Tuning a minibinder against a Methanospirillum ABM domain

The target is an ABM domain-containing protein from Methanospirillum, possibly just one domain of it. Its site is a mostly helical surface where a hydrophobic patch lies beside several glutamates.

Target sequence: MSMLVVIAECRILPDHWQEFEEEMEIITELVKSESGCLRYDTTTSIEEPGLFYIIEEWESKEHFNAHLKTPHMVNHKNVAATWAAKPVRLSLYEVLTIQHIEI

Starting binder, 89 residues: NDDDDDDDDDDDDDDDNKEKKRKRRLLKYIKKQLAQFPPDEEIEDYIKTAIVLIKVLEKYVEDDPEAKKVYDYALKKLIKLAKKLEKMQ

Co-folded model of the target and the binder:
């Protein structure tokens, strides 16, 4: 059974950075309560203002596909499209295991 | 004359105000979601979402009367969707 790591690369128009951040606070709380969600974190790029990365981990690709079909994600996609400078890029990594180590 | 008051209580008030605004946005978002009427082929997805929304609302129900109202509405909506799905099978 393969777990899924997803990185969403979102470039948001300057007039909408705060709106996107506020939206992502809500979406994150909803998504973290979804079945199979292991991680869902929104980050900002230090070097490129308006570039956000959403770092996701899912128990399976099937859980991620179900996540995409939720009404809250469908609504989010429609709203975020009006704020995006470019189409959102999703990178999907099917992984066998995840190992956490401390340094 | 101006003492550098970097430890003013505005940071604490700002954090409380930000959390109240975030919760208000969350409840508004949830109410909007729950008000949608799914087409028949999407009922199962809406049921799964309603369960997610209820789990989120449970965090706030004891201390927020508005969250309690939205929670009760969400439970009624879930039951209605579940009954509709049962009839379709």
């Amino acid at each position: 059974m393969s777990m899924l790591v997803v990185i969403a690369e979102c470039r948001i128009l300057p007039d909408h950075w705060q709106e996107f951040e506020e939206e992502m606070e809500i979406i994150t709380e909803l998504v973290k309560s979804e079945s199979g969600c292991l991680r869902y974190d929104t980050t900002t790029s230090i070097e490129e203002p308006g570039l956000f990365y959403i770092i996701e981990e899912w128990e399976s690709k099937e859980h991620f596909n179900a996540h995409l079909k939720t009404p809250h994600m469908v609504n989010h996609k429609n709203v975020a499209a009006t704020w995006a400078a470019k189409p959102v890029r999703l990178s999907l990594y099917e992984v066998l295991t995840i190992q956490h180590i401390e340094i | 004359n101006d003492d550098d008051d970097d430890d003013d209580d505005d940071d604490d008030d700002d954090d409380d105000n930000k959390e109240k605004k975030r919760k208000r946005r969350l409840l508004k978002y949830i109410k909007k979601q729950l008000a949608q009427f799914p087409p028949d082929e999407e009922i199962e997805d809406y049921i799964k979402t309603a369960i997610v929304l209820i789990k989120v609302l449970e965090k706030y129900v004891e201390d927020d009367p508005e969250a309690k109202k939205v929670y009760d509405y969400a439970l009624k909506k879930l039951i209605k969707l579940a009954k509709k799905l049962e009839k379709m099978q």

Every structure and binding outcome here is computed, and nothing has been measured. The binder meets the target with two helices. Each mutant is built on and compared with the baseline, meaning the best design so far.

Mutant 1. D11P changes an aspartate in the binder's acidic N-terminal stretch that has no lasting target contact. With this edit adopted, the binder is predicted to bind about as before. Proline makes no contact either, which probably explains the indifference. The baseline stays.

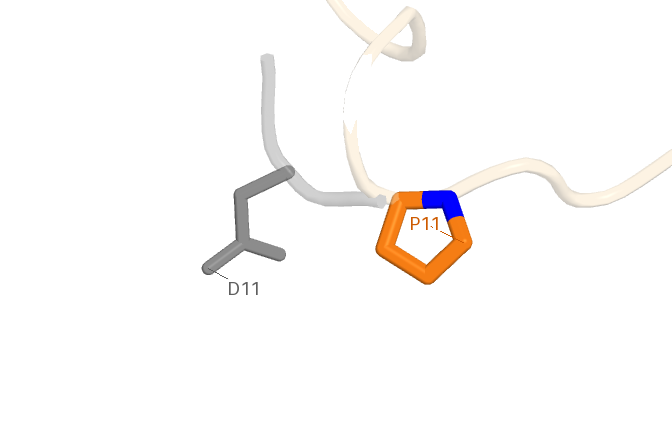
D11P, with no target residue near enough to draw; close-ups show old side chains in gray, new ones in orange and target residues in blue. Only one of the repeated predictions is pictured each time, with dashes for its possible hydrogen bonds; the discussion ignores those that don't recur across predictions.

Mutant 2. Y60H replaces a helix 2 tyrosine that packs against and hydrogen-bonds to the target's Glu29. If it is applied, predicted binding goes down. Histidine keeps the hydrogen bond but not the packing, perhaps because its ring is smaller. The binder's Leu26, Gln33 and Leu53 also lose contacts, although its Ile30 gains one. The edit is dropped.

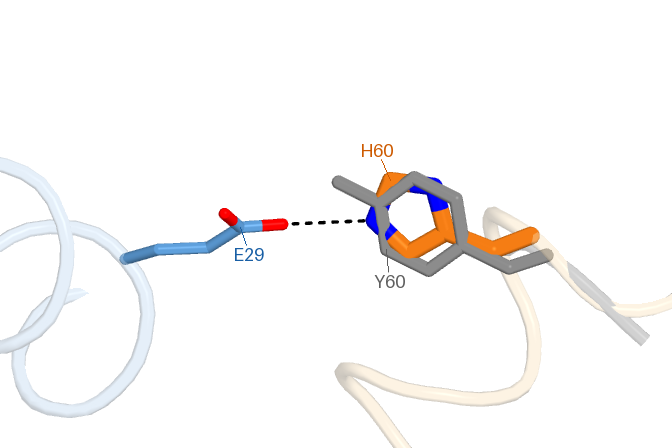
Y60H beside the target's Glu29.

Mutant 3. R22N removes a helix 1 arginine that lies against the target's Glu25 and forms a salt bridge with Glu29. The computed result is much weaker binding, and no reliable pose emerges. Short, neutral asparagine likely lacks the reach and charge this acidic patch calls for. The baseline is unchanged.

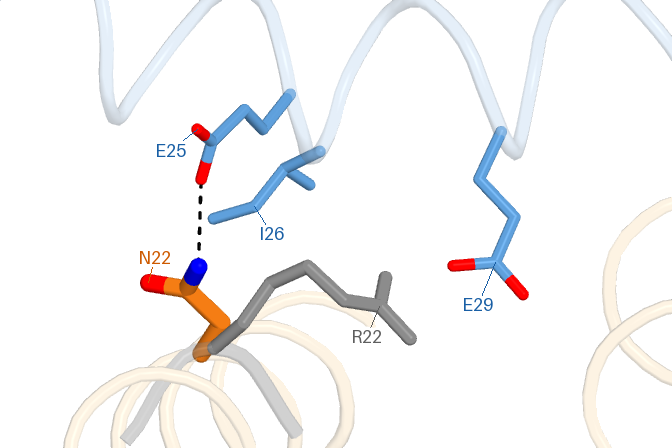
R22N with the target's Glu25, Ile26 and Glu29.

Mutant 4. D12G, L53F and Y60H come together. The binder's Asp12 has no steady contact, Leu53 rests on the target's Leu30, and Tyr60 engages Glu29. Once these are adopted, predicted binding is much tighter. Gly12 stays out of contact, Phe53 packs against Leu30, and His60 only grazes Glu29. The binder's Asp45 now reaches Pro71, and its Thr49 and Val52 reach His72, while Leu26, Gln33 and Lys59 lose contacts. A larger hydrophobic side chain at 53 may reseat helix 2, but no edit can be credited separately, and Y60H alone was unfavorable. All three enter the baseline.

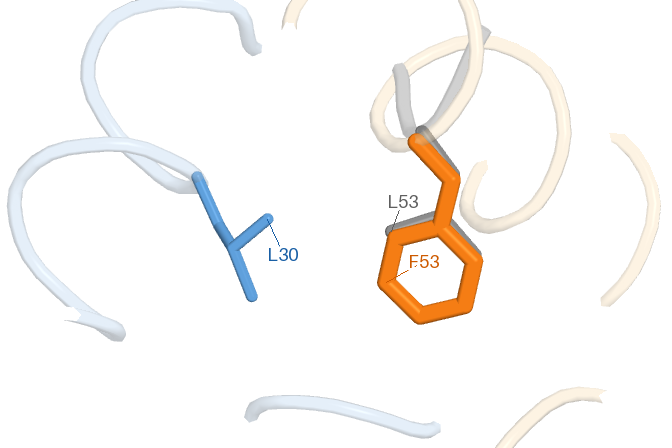
L53F next to the target's Leu30.

Mutant 5. R22K swaps the binder's arginine, which now both packs and ion-pairs with the target's Glu25. If it is applied, modelled binding goes up. Lysine still lies along Glu25 and, unlike asparagine, preserves a long, positive side chain. The contacts don't show why it beats arginine. The edit is carried forward.

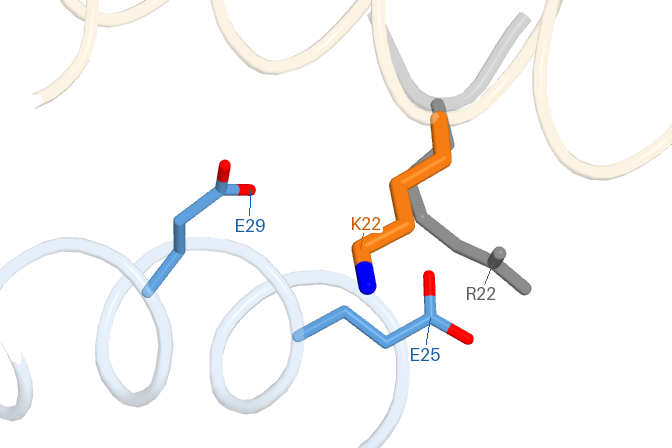
R22K with the target's Glu25 and Glu29.

Mutant 6. R25Y, L26F and V52E span both binder helices. Arg25 packs against the target's Glu22 and pairs with Glu25, Leu26 skims Ile26, Glu29 and Leu30, and Val52 nestles among Leu30, Ser33, Glu34 and His72. The prediction is far weaker binding, without a dependable pose. Losing a salt bridge or pushing a carboxylate between Leu30 and Glu34 could be responsible, but the effects can't be separated. None is kept.

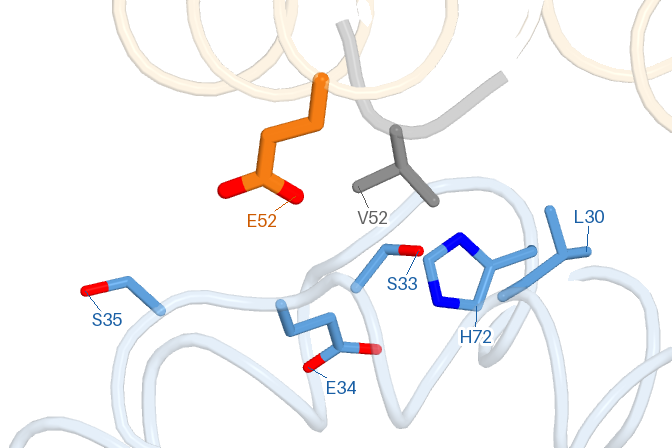
V52E among the target's Leu30, Ser33, Glu34, Ser35 and His72.

Mutant 7. Q33M changes a helix 1 glutamine that only brushes the target's Asn75. With it adopted, the binder is expected to bind more tightly. Methionine packs against Pro71, His72 and Asn75, and the binder's Asp45 picks up Lys69. A flexible, nonpolar chain probably fits these rings better than a polar amide does. Met33 joins the baseline.

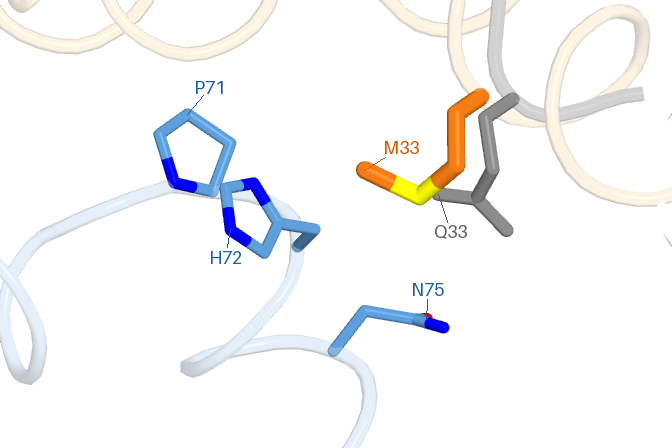
Q33M with the target's Pro71, His72 and Asn75.

Mutant 8. Y29H, Y46E and F53Y alter three binder aromatics. Tyr29 covers the target's Ile26 and Leu30 and hydrogen-bonds to Asn75 and the His72 backbone. Tyr46 sits on Pro71, and Phe53 on Leu30. If these are applied, predicted binding falls sharply. The pose shifts, His29 and Glu46 lose steady contact, and Tyr53 moves against Glu23, Ile27, His72 and Asn75, hydrogen-bonding to Glu23. Making these hydrophobic contacts more polar plausibly unseats the binder, though each edit's share is unknown. The baseline stands.

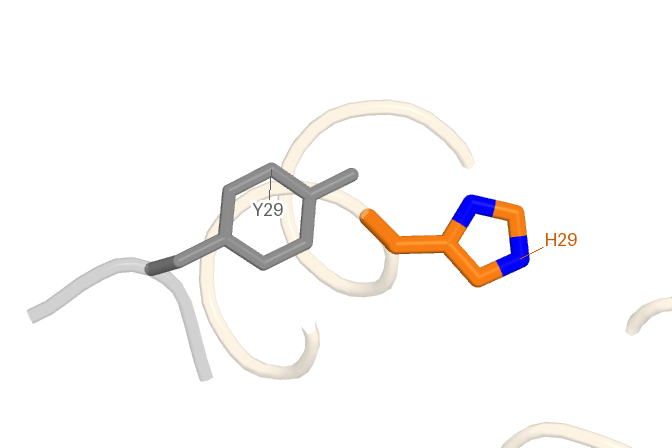
Y29H, with the old binder laid onto the new pose and no target residue near enough to draw.

Mutant 9. Y46R changes only the binder's tyrosine on the target's Pro71. The computed outcome is much weaker binding. Arginine hardly meets Pro71, and the binder's Val52 loses His72, although its Phe37 now reaches the proline. Aromatic faces pack well against proline rings, which may be why neither arginine nor the earlier glutamate holds this contact. Tyr46 stays.

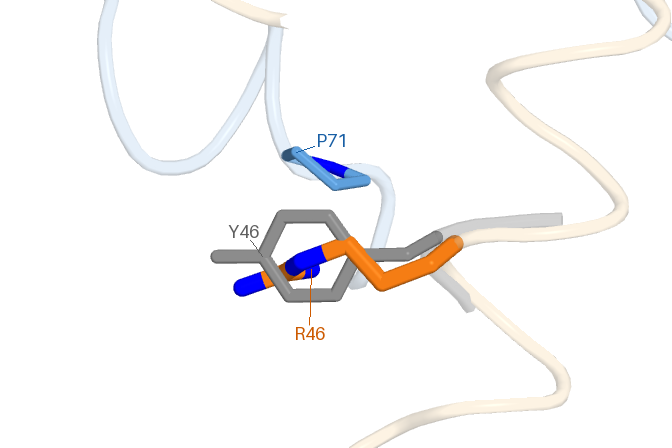
Y46R beside the target's Pro71.

Mutant 10. D13E lengthens another N-terminal binder aspartate with no steady target contact. Once it is adopted, predicted binding is essentially unchanged. Glutamate keeps the charge and likewise stays off the target, so the baseline is retained.

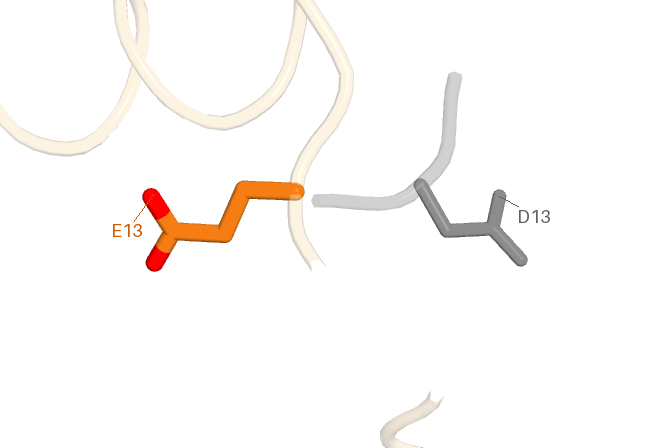
D13E, with the old binder laid onto the new pose and no target residue near enough to draw.

Mutant 11. E41I replaces a glutamate in the binder's loop that makes no consistent target contact. If it is applied, computed binding drops. Isoleucine packs against the target's Pro71 and Val74, and other contacts appear, but the binder's Met33, Thr49 and Val52 all lose His72. The new foothold may come at the expense of a better fit nearby. The edit is discarded.

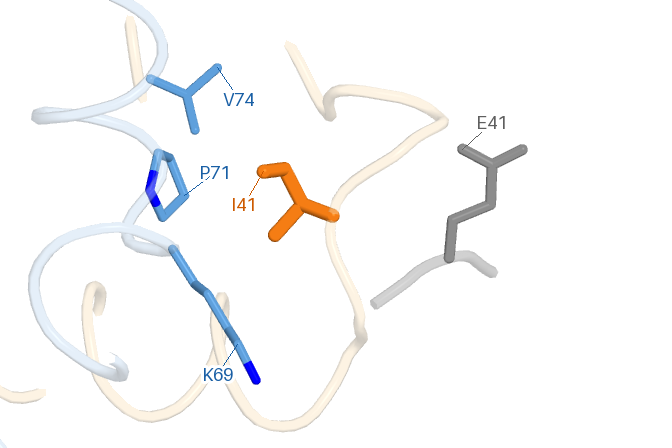
E41I with the target's Lys69, Pro71 and Val74, the old binder laid onto the new pose.

Mutant 12. D45S shortens a helix 2 aspartate that packs against the target's Lys69. Binding is computed to be far weaker. Serine makes only glancing contact with Lys69 and Pro71, so it may be too small to fill the space. Asp45 remains.

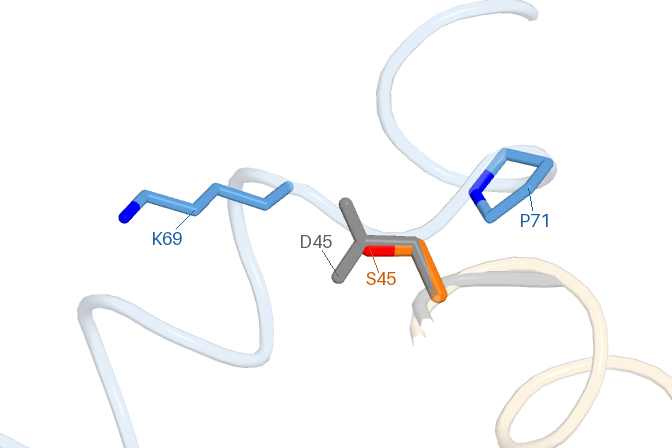
D45S near the target's Lys69 and Pro71.

Mutant 13. D45L puts a hydrophobic side chain in place of that same aspartate against the target's Lys69. With it adopted, the binder is predicted to bind about as well as the baseline. Leucine packs on Lys69 and Pro71, while the binder's Tyr29 gains packing on His72 and its Thr49 and Val52 lose that residue. Taken with serine, this suggests that bulk matters more than negative charge here. The baseline keeps aspartate.

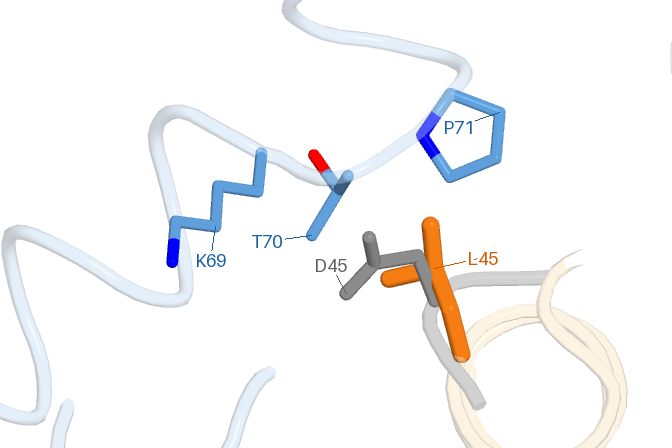
D45L with the target's Lys69, Thr70 and Pro71.

Mutant 14. L26H, T49M and F53W are combined. The binder's Leu26 lightly touches the target's Ile26, Glu29 and Leu30, Thr49 packs on Pro71 and hydrogen-bonds to His72, and Phe53 contacts Leu30. If these are applied, predicted binding drops steeply, and no trustworthy pose is found. Methionine gives up threonine's hydroxyl and the larger side chains may crowd the interface, but no single cause is isolated. All are dropped.

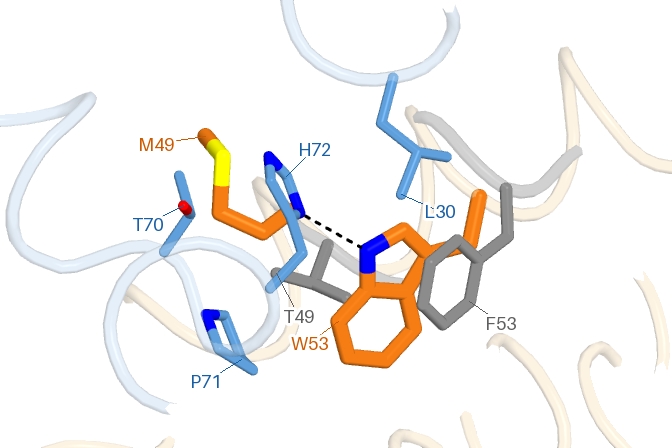
T49M and F53W with the target's Leu30, Thr70, Pro71 and His72.

Mutant 15. K59Y replaces a helix 2 lysine that now just skirts the target's Glu29. The calculation gives weaker binding. Tyrosine finds no steady contact, although the binder's His60 gains a hydrogen bond to Glu29. Even loosely placed, a positive charge may help beside this acidic surface. Lys59 is retained.

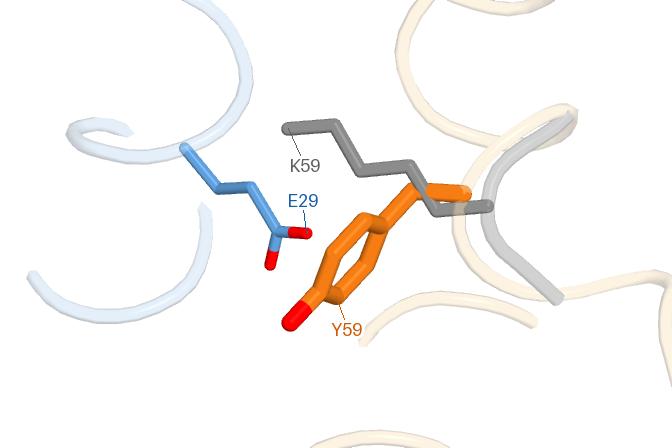
K59Y near the target's Glu29.

Mutant 16. R25I removes the binder's arginine that lies against the target's Glu22 and forms a salt bridge with Glu25. Once it is adopted, predicted binding is much looser. Isoleucine packs on Ile26 instead, and the binder's Met33 loses His72. Hydrophobic contact apparently cannot replace the charge pairing here, which also fits the mutant containing R25Y. The baseline holds.

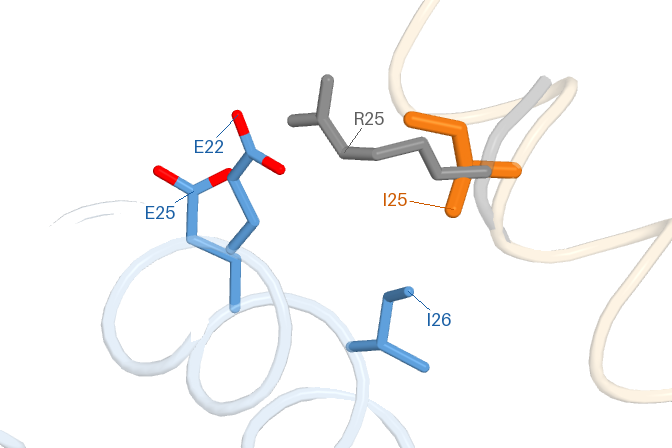
R25I with the target's Glu22, Glu25 and Ile26.

The best design overall is mutant 7, carrying D12G, R22K, Q33M, L53F and Y60H. It is predicted to bind much more tightly than the starting binder, with a confidently modelled interface.

Final sequence: NDDDDDDDDDDGDDDDNKEKKKKRRLLKYIKKMLAQFPPDEEIEDYIKTAIVFIKVLEKHVEDDPEAKKVYDYALKKLIKLAKKLEKMQ

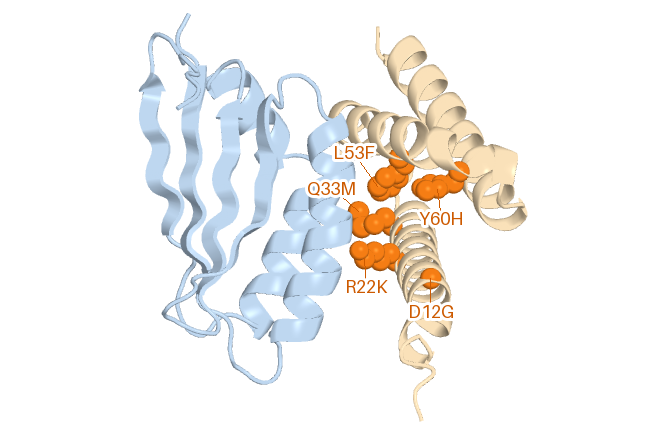
The final complex, with the target pale blue, the binder pale orange and side chains that differ from the start as orange spheres.

For this target, the predictions favor long, positive side chains facing Glu22, Glu25 and Glu29. That means lysine at binder position 22, which pairs with Glu25 in the final model, arginine at 25 and lysine at 59. The hydrophobic patch around the target's Ile26 and Leu30 is covered by the binder's Tyr29, Val52, Phe53 and Val56, though these were changed only in combination or not at all. Around the target's Lys69, Pro71 and His72, the models favor methionine at 33, an aromatic ring at 46, threonine's hydrogen bond at 49 and something larger than serine at 45.

The predictions argue against neutralizing the positive residues, putting charge at 46, or adding loop contacts that disturb the fit around the target's His72. Single edits at binder positions 11 and 13, away from the interface, make little computed difference.